# Reading a nanobody interface with a DUF3768 protein

The starting design is a nanobody that rests all three of its binding loops, CDR1, CDR2 and CDR3, against a DUF3768 domain-containing protein from Phyllobacteriaceae.

Target: MLDENLVKIRQLNDDLRIRRLGGTIVITAGIAGLGASAVTKTIAAIAAFDAFTPENDPNGEHDCAVMTVDGVKIIWKIDYYDLKRQFLSPDASDRNVTSRVMTVMRADEY

Starting design: EVQLVESGGGLVQPGGSLRLSCAASGFTFRPIDIIGWVRRAPGKGEELVARINLAIGETSYADSVKGRFTISADISKNTAYLQMNSLRVEDTAVYYCAKLEIYPFGGRIEVLYWGQGTLVTVSS

Predicted structure:
């Protein structure tokens, strides 16, 4: 039986990752240092990512992954904050109380 | 349901070695997970002594244990380990396995799941 909140969380996460909607995408210095072309390619690769499995995404949230882009191992991770970004969101399934932030980083920065 | 169960603690003389194990149940280690060992000595706060980034196998250690302790994990066995060598009296503590949650925006680290703890006593 599917958790309806989980399905909504996944959709909100996919909207941010794929469409850049409903949240903020930030990159680390390690990603920025790759150069503008590599950053653009990395963001596009993250949007195209579809290799979720029960092993790497057991809750089905589509909230994070480890992947390699042009030989660089990176991590992207979506976190759910309250609207002031002071605490964690009270309800990650409710966009009206959640500030979603996707951070893109080199795996060795994590 | 979700559990981290430590084993391998005990009494050992200074200079001795112990190997702690941490078996996870109710969830499976993922490549993105960060597993750590936290210790608490009486009258002292918590100290994160070691952590491992499962995605790349990268480890980091507190200065107090660097060169003496080694963290490792076997994802296929859903188990993490802490090898403790050259033990000192000040290593006496309850050692907890932990699954860490790292929030890169804002630089926050939390313990998502705690183990039950295993006592390590280093005494002559």
């Amino acid at each position: 039986m599917l958790d309806e909140n989980l399905v909504k969380i996944r959709q909100l996460n996919d909207d941010l990752r794929i469409r850049r909607l409903g949240g903020t995408i930030v990159i680390t210095a390690g990603i920025a240092g790759l150069g503008a072309s590599a950053v653009t390619k990395t963001i596009a690769a993250i949007a195209a990512f579809d290799a979720f499995t029960p092993e790497n995404d057991p809750n089905g949230e589509h909230d994070c992954a480890v992947m390699t882009v042009d030989g660089v191992k990176i991590i992207w991770k979506i976190d759910y904050y309250d609207l002031k970004r002071q605490f964690l969101s009270p309800d990650a399934s409710d966009r009206n109380v959640t500030s979603r932030v996707m951070t893109v980083m080199r795996a060795d920065e994590y | 349901e979700v559990q981290l169960v430590e084993s391998g603690g005990g009494l050992v003389q200074p200079g001795g070695s112990l190997r702690l194990s941490c078996a996870a149940s109710g969830f499976t280690f993922r490549p993105i997970d960060i597993i750590g060992w936290v210790r608490r000595a009486p009258g002292k706060g918590e100290e994160l002594v070691a952590r491992i980034n499962l995605a790349i196998g990268e480890t980091s250690y507190a200065d107090s244990v660097k060169g003496r302790f080694t963290i490792s994990a076997d994802i296929s066995k859903n188990t993490a380990y802490l090898q403790m060598n050259s033990l000192r009296v000040e290593d006496t503590a309850v050692y907890y396995c932990a699954k860490l949650e790292i929030y890169p925006f804002g630089g926050r680290i939390e313990v998502l799941y705690w183990g039950q703890g295993t006592l390590v006593t280093v005494s002559s």

CDR1 lies over the target's Asn56, Cys64 and Val66, and CDR2 meets its Lys73 and Ala107. CDR3 stretches across the strands bearing target Lys77, Tyr81 and Thr103. All three loops reach the target's last residue, Tyr110.

Numbering is sequential along each chain and follows no antibody scheme. Residues belong to the nanobody unless assigned to the target. Every structure and every shift in binding described here comes from computation, not experiment.

## 1. R30Y and R108L

What happens when two arginines go at once, through R30Y in CDR1 and R108L in CDR3?

Result: Predicted binding is sharply reduced. Arg30 lies against target Asn56 and Pro58, while Arg108 only grazes target Gln86 and Phe87. The mutant cannot be placed reliably, and the loss cannot be assigned to either mutation.

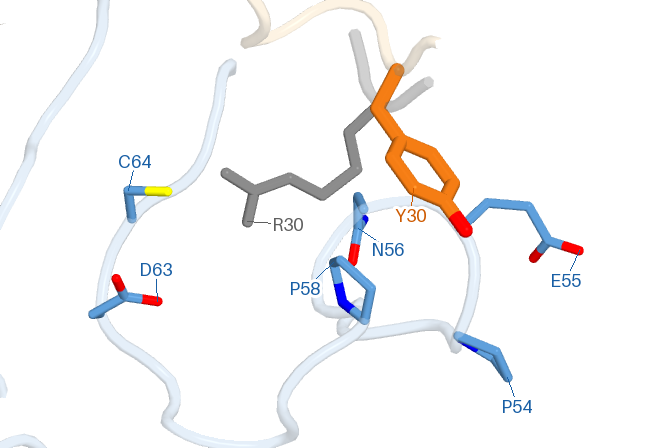
R30Y, with the old side chain in gray, the new one in orange, and target residues including Asn56 and Pro58 in blue. In every panel, a dashed line is a polar contact in that particular model; the text goes by what most predictions agree on, which may be fewer bonds.

## 2. R30Q

How does a neutral, polar side chain fare here, with R30Q?

Result: Predicted affinity rises, and this mutant becomes the current lead. Gln30 keeps the contact with target Asn56 and trades the target's Pro58 for Glu55, while neighboring Pro31 gains target Val66. The shorter side chain may let CDR1 settle more snugly.

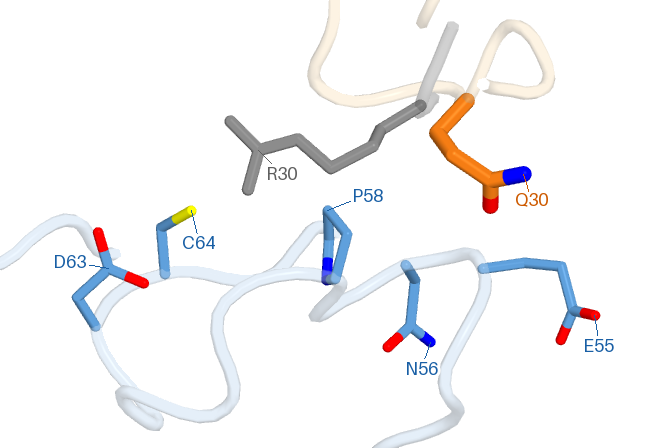
R30Q beside target Glu55, Asn56 and Pro58.

## 3. Y103A

What does trimming a CDR3 ring to a methyl group, Y103A, do?

Result: It is predicted to diminish binding greatly. Tyr103 rests against target Asp79 and Leu88, and with alanine no dependable binding mode emerges. A methyl group probably cannot span the surface that the ring covers.

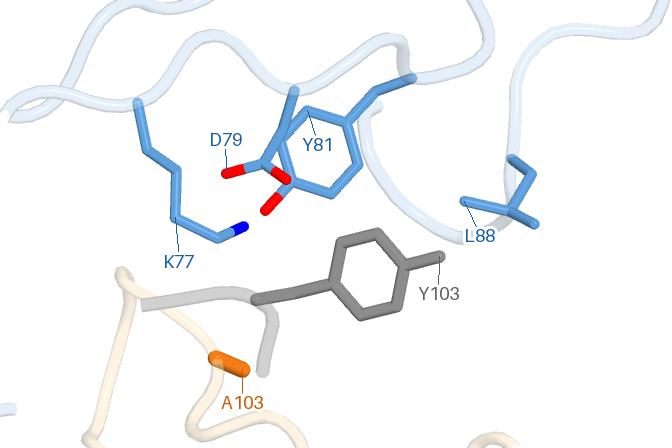
Y103A near target Asp79 and Leu88.

## 4. F105W

And if a CDR3 ring grows, as in F105W?

Result: Predicted affinity falls. Phe105 contacts target Val26, Tyr81, Arg85 and Val101. Tryptophan retains the target's Tyr81 and Arg85, including a backbone hydrogen bond to the tyrosine, but loses both valines. The larger ring seems unable to nestle against them.

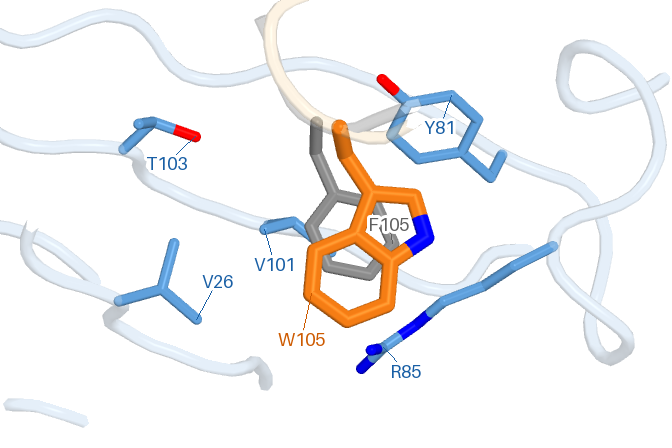
F105W among target Val26, Tyr81, Arg85 and Val101.

## 5. I34T and Y103N

What comes of two smaller, polar residues, I34T in CDR1 and Y103N in CDR3?

Result: Predicted binding drops steeply. The mutations replace the side chains meeting target Tyr110 (Ile34) and target Asp79 and Leu88 (Tyr103), and the nanobody's placement becomes uncertain. Given Y103A, losing the ring could be enough, but threonine's share is unknown.

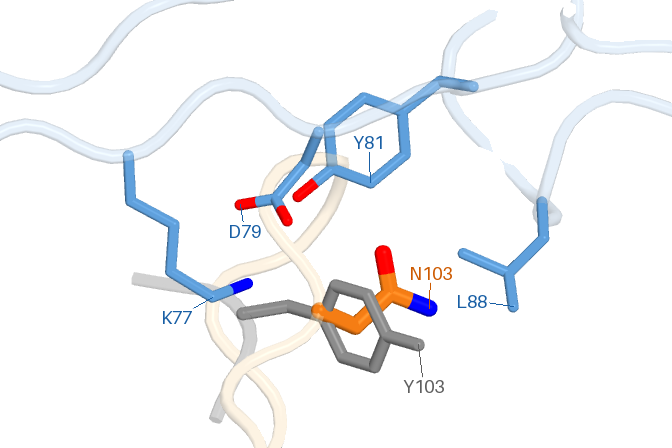
Y103N, laid onto the current lead's pose, near target Asp79 and Leu88.

## 6. A55L

How does CDR2 respond to extra hydrophobic bulk from A55L?

Result: The mutation is expected to reduce affinity severely. Ala55 touches target Val66 while its backbone hydrogen-bonds to target Lys73. The mutant yields no trustworthy complex, perhaps because so close an approach leaves no room for leucine.

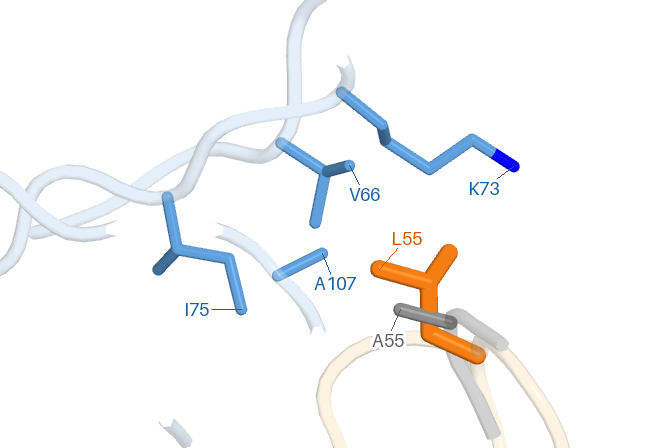
A55L beside target Val66 and Lys73.

## 7. N53V

What if N53V exchanges a CDR2 amide for a branched hydrocarbon?

Result: Predicted affinity falls a long way. Asn53 hydrogen-bonds to the backbone of target Ala107, which valine's side chain cannot do. With no reliable model of the mutant, we can only infer that valine gives up this bond without supplying a useful replacement.

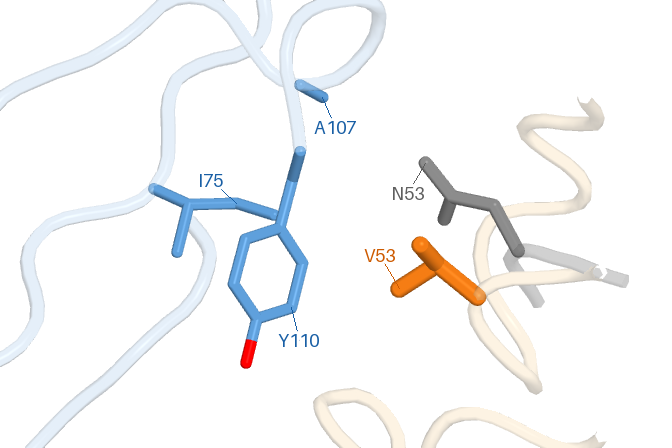
N53V near target Ile75, Ala107 and Tyr110.

## 8. I32V

Does removing a single carbon from CDR1, with I32V, make a difference?

Result: Predicted binding is greatly reduced. Ile32 reaches target Cys64, Val66, Ile75 and Tyr110, whereas valine reaches only the cysteine. Isoleucine's extra length appears necessary to fill this hydrophobic patch.

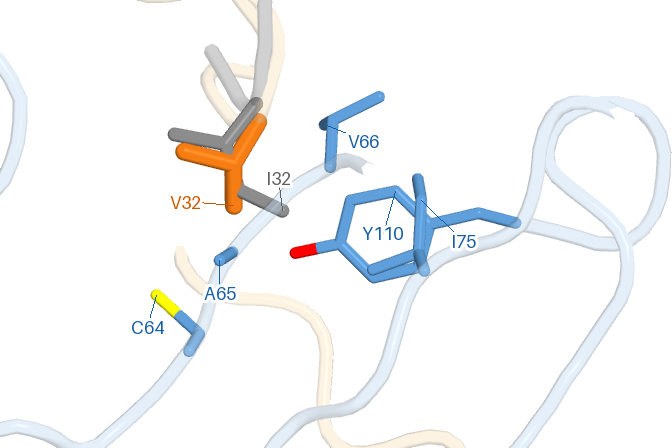
I32V among target Cys64, Val66, Ile75 and Tyr110.

## 9. P104M

What follows when P104M puts a flexible residue in place of CDR3's proline?

Result: Predicted affinity declines. Met104 preserves proline's contacts with target Thr103, Met105 and Tyr110 and adds a backbone hydrogen bond to target Tyr81. Glu101 also settles against target Lys77, but Phe105 loses target Val101. Proline's rigidity may matter more than the added contacts.

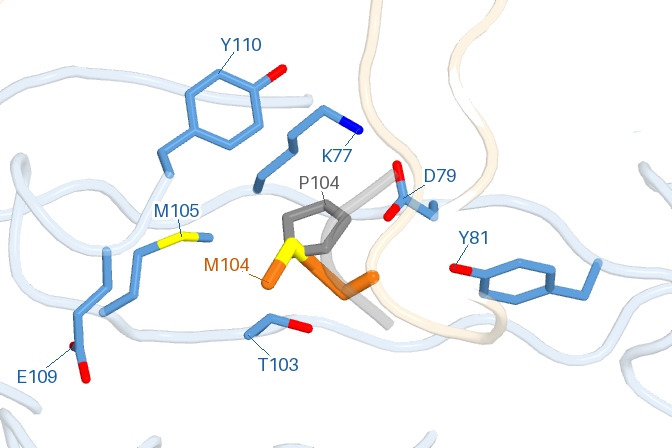
P104M with target Tyr81, Thr103, Met105 and Tyr110.

## 10. I32N

How does I32N, similar in size but polar, suit CDR1?

Result: It is predicted to diminish binding drastically, and no convincing bound arrangement is found. Where isoleucine meets target Val66 and Ile75, an amide would probably shed water without finding hydrogen-bond partners in return.

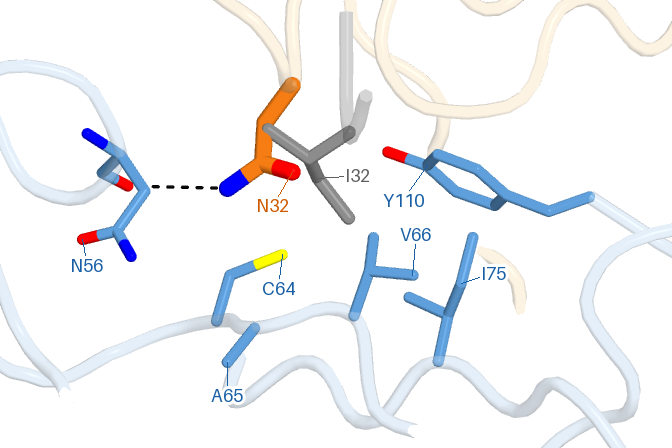
I32N near target Cys64, Val66 and Ile75.

## 11. Q30R and F105L

What about restoring CDR1's arginine with Q30R while making F105L in CDR3?

Result: Predicted binding is reduced. Arg30 keeps target Asn56 but not Glu55. Leu105 holds target Tyr81 and Val101, yet loses the target's Val26 and Arg85 and the backbone hydrogen bond, while Pro104 leaves target Tyr110. Arginine already trails glutamine at position 30, so leucine's own effect is unclear.

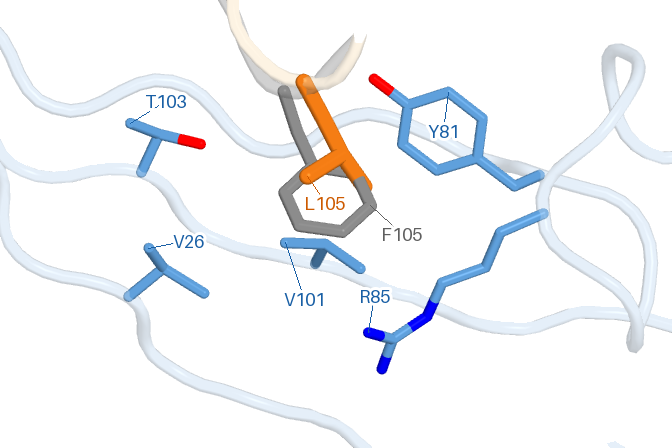
F105L among target Val26, Tyr81, Arg85 and Val101.

## 12. I32Y and Y103L

Suppose CDR1 gains a ring through I32Y while CDR3 gives one up through Y103L: what then?

Result: Predicted affinity plunges, and the model offers no secure placement. Tyrosine may crowd Ile32's site by target Val66 and Ile75, and leucine may cover target Asp79 and Leu88 poorly. Either or both could be responsible.

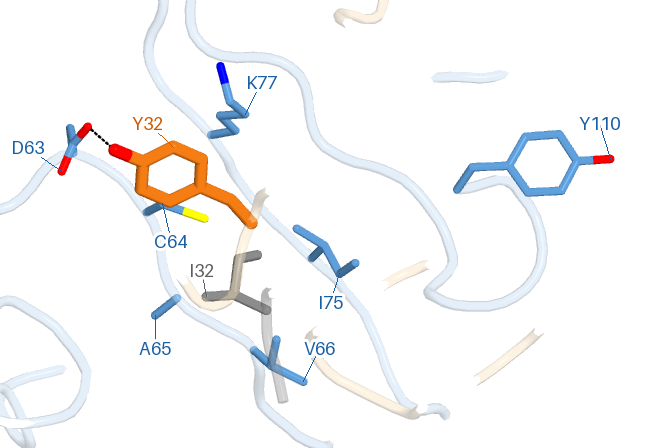
I32Y beside target Cys64, Val66, Ile75 and Tyr110.

## 13. F105T

Where does a small, polar residue in CDR3, F105T, take the design?

Result: Predicted binding is much reduced, leaving the bound geometry unresolved. Threonine is probably too short and polar to bridge target Val26, Tyr81 and Val101 as phenylalanine does. Tryptophan's milder penalty fits a preference for a sizable hydrophobic group.

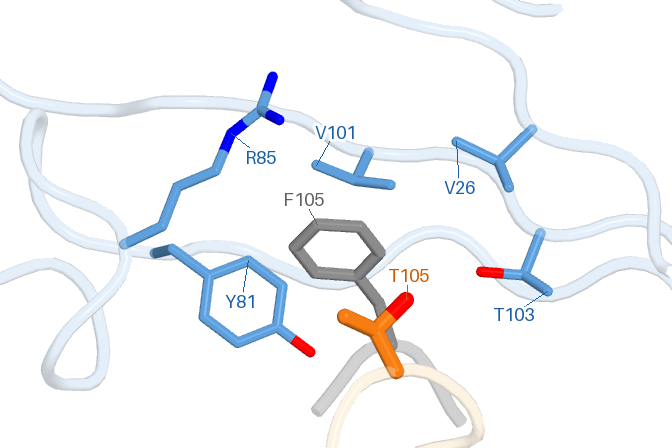
F105T, laid onto the current lead's pose, near target Val26, Tyr81 and Val101.

## 14. E58K

What does reversing a CDR2 charge with E58K do?

Result: It is predicted to boost binding, and the current lead now carries R30Q and E58K. Glu58 only brushes target Asp108, whereas Lys58 hydrogen-bonds to that residue's backbone. Asn53 also gains a bond to the backbone of target Tyr110. A positive charge plausibly suits this acidic end of the target better than a negative one.

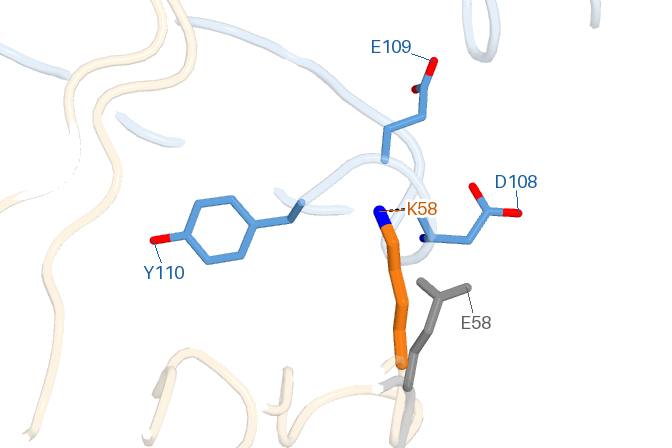
E58K beside target Asp108, Glu109 and Tyr110.

## 15. Q30G

How does CDR1 fare when Q30G removes a side chain entirely?

Result: Predicted affinity falls. Gln30 leans on target Glu55 and Asn56, while glycine scarcely reaches the glutamate. Pro31 picks up target Asn56, apparently too little to compensate, and glycine may also loosen the loop.

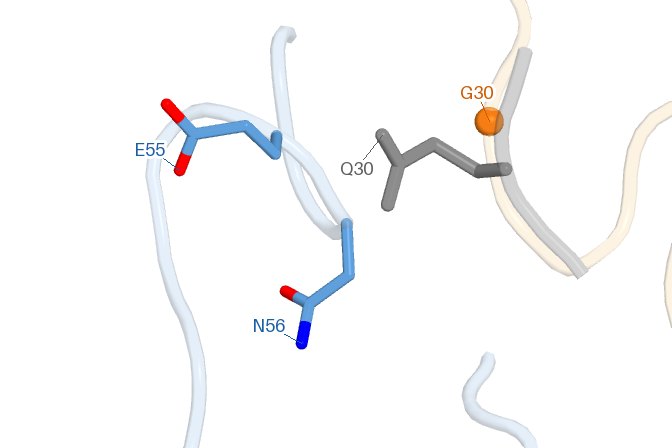
Q30G next to target Glu55 and Asn56.

## 16. Y103P

What if Y103P gives CDR3 two consecutive prolines?

Result: The mutation is expected to reduce affinity sharply, and its contacts cannot be read with confidence. Proline removes the aromatic surface facing target Asp79 and Leu88, as alanine does, and may also bend the backbone unfavorably.

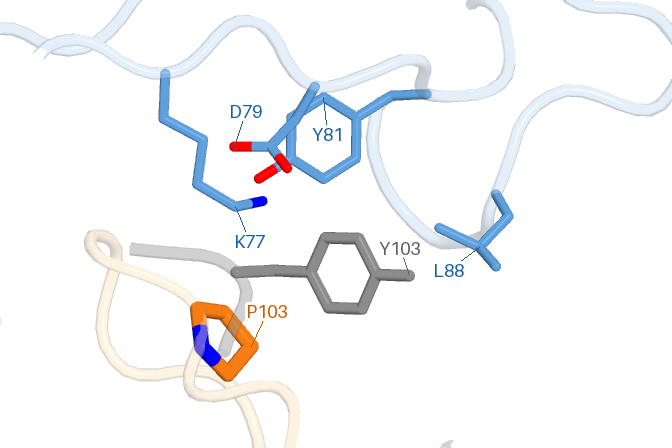
Y103P near target Asp79 and Leu88.

## 17. N53L

How does leucine compare with asparagine in CDR2, in the mutant N53L?

Result: Predicted binding is essentially unchanged, so the current lead keeps Asn53. Hydrogen bonds to the backbone of target Ala107 and Tyr110 give way to nonpolar contact with target Ile75 and Tyr110. Ile32 gains target Ala65, and Lys58 rests on target Asp108 and bonds to the backbone of target Tyr110.

These gains seem to offset the lost bonds. Leucine may reach surface that valine cannot, although valine is tested without E58K, so the comparison is imperfect.

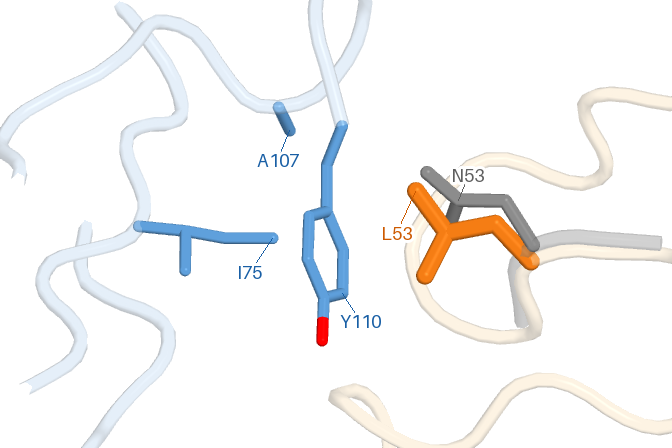
N53L among target Ile75, Ala107 and Tyr110.

## 18. I34V and G106L

What happens when I34V shortens a CDR1 side chain and G106L adds one to CDR3?

Result: The pair is expected to enhance affinity, and both mutations join the current lead. Val34 still meets target Tyr110, and Leu106 lies against target Tyr81, where glycine makes no lasting contact. Ile32 gains contact with target Tyr110, and Lys58 with the surface of target Asp108.

In exchange, Asn53 loses its bond to target Tyr110, Pro104 its contact with that residue, and Phe105 its backbone bond to target Tyr81. Leucine's added hydrophobic surface is a plausible cause of the gain, but neither mutation is tested alone.

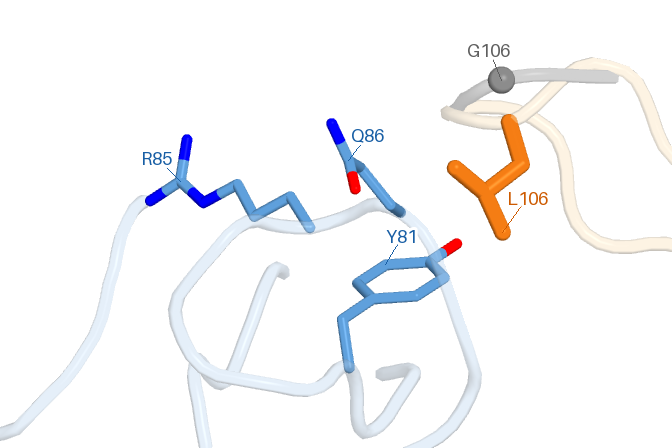
G106L beside target Tyr81, Arg85 and Gln86.

## 19. V34I and I56N

What comes of returning to isoleucine in CDR1 with V34I, together with I56N in CDR2?

Result: Predicted affinity falls steeply, and the current lead stands. Either residue at position 34 contacts target Tyr110, which Pro104 now regains. Ile56, however, sits against target Ala107 and Asp108, and the asparagine replacing it hardly reaches them. Since earlier leads carry Ile34, I56N is the likelier cause, though it is not isolated.

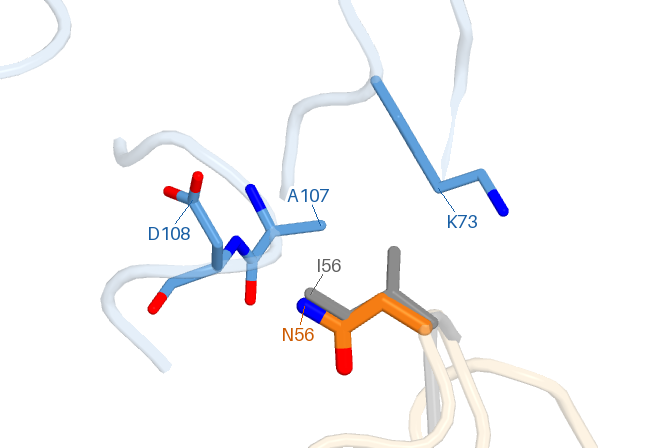
I56N near target Lys73, Ala107 and Asp108.

## The best design and what the target wants

Mutant 18 is the best overall, carrying R30Q, I34V, E58K and G106L. Its predicted binding is greatly improved over the starting design, and its interface is modelled with confidence.

Final design: EVQLVESGGGLVQPGGSLRLSCAASGFTFQPIDVIGWVRRAPGKGEELVARINLAIGKTSYADSVKGRFTISADISKNTAYLQMNSLRVEDTAVYYCAKLEIYPFLGRIEVLYWGQGTLVTVSS

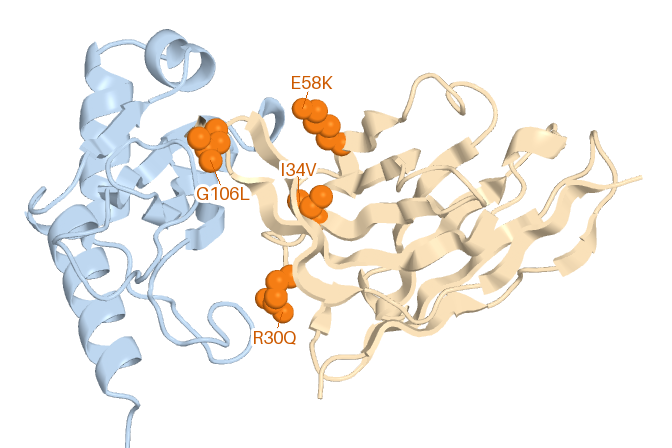
The whole final complex, with the target pale blue, the nanobody pale orange, and side chains that differ from the start as orange spheres.

In CDR1, the predictions favor a closely fitted isoleucine at position 32, on the patch formed by target Cys64, Val66, Ile75 and Tyr110. Glutamine is preferred to arginine or glycine at 30, and either valine or isoleucine at 34 reaches target Tyr110.

In CDR2, they favor a small alanine at 55, lysine at 58 beside the target's acidic end, and probably a hydrophobic residue at 56. Position 53 accepts either asparagine's hydrogen bonding or leucine's nonpolar contact.

In CDR3, they favor Tyr103 over target Asp79 and Leu88, Pro104 over target Thr103 and Met105, and Phe105 against target Tyr81, Arg85 and Val101, possibly helped by Leu106. Target Lys77 forms a salt bridge with Glu101 and a hydrogen bond with the backbone of Ile102, though no mutant tests either position.

The predictions argue against a shorter or polar residue at 32, valine at 53, bulk at 55, losing the aromatic ring at 103, methionine at 104, and a larger or much smaller side chain at 105. Across this interface, they favor hydrophobic side chains of the right size and shape, with polar partners for the target's exposed backbone and charges.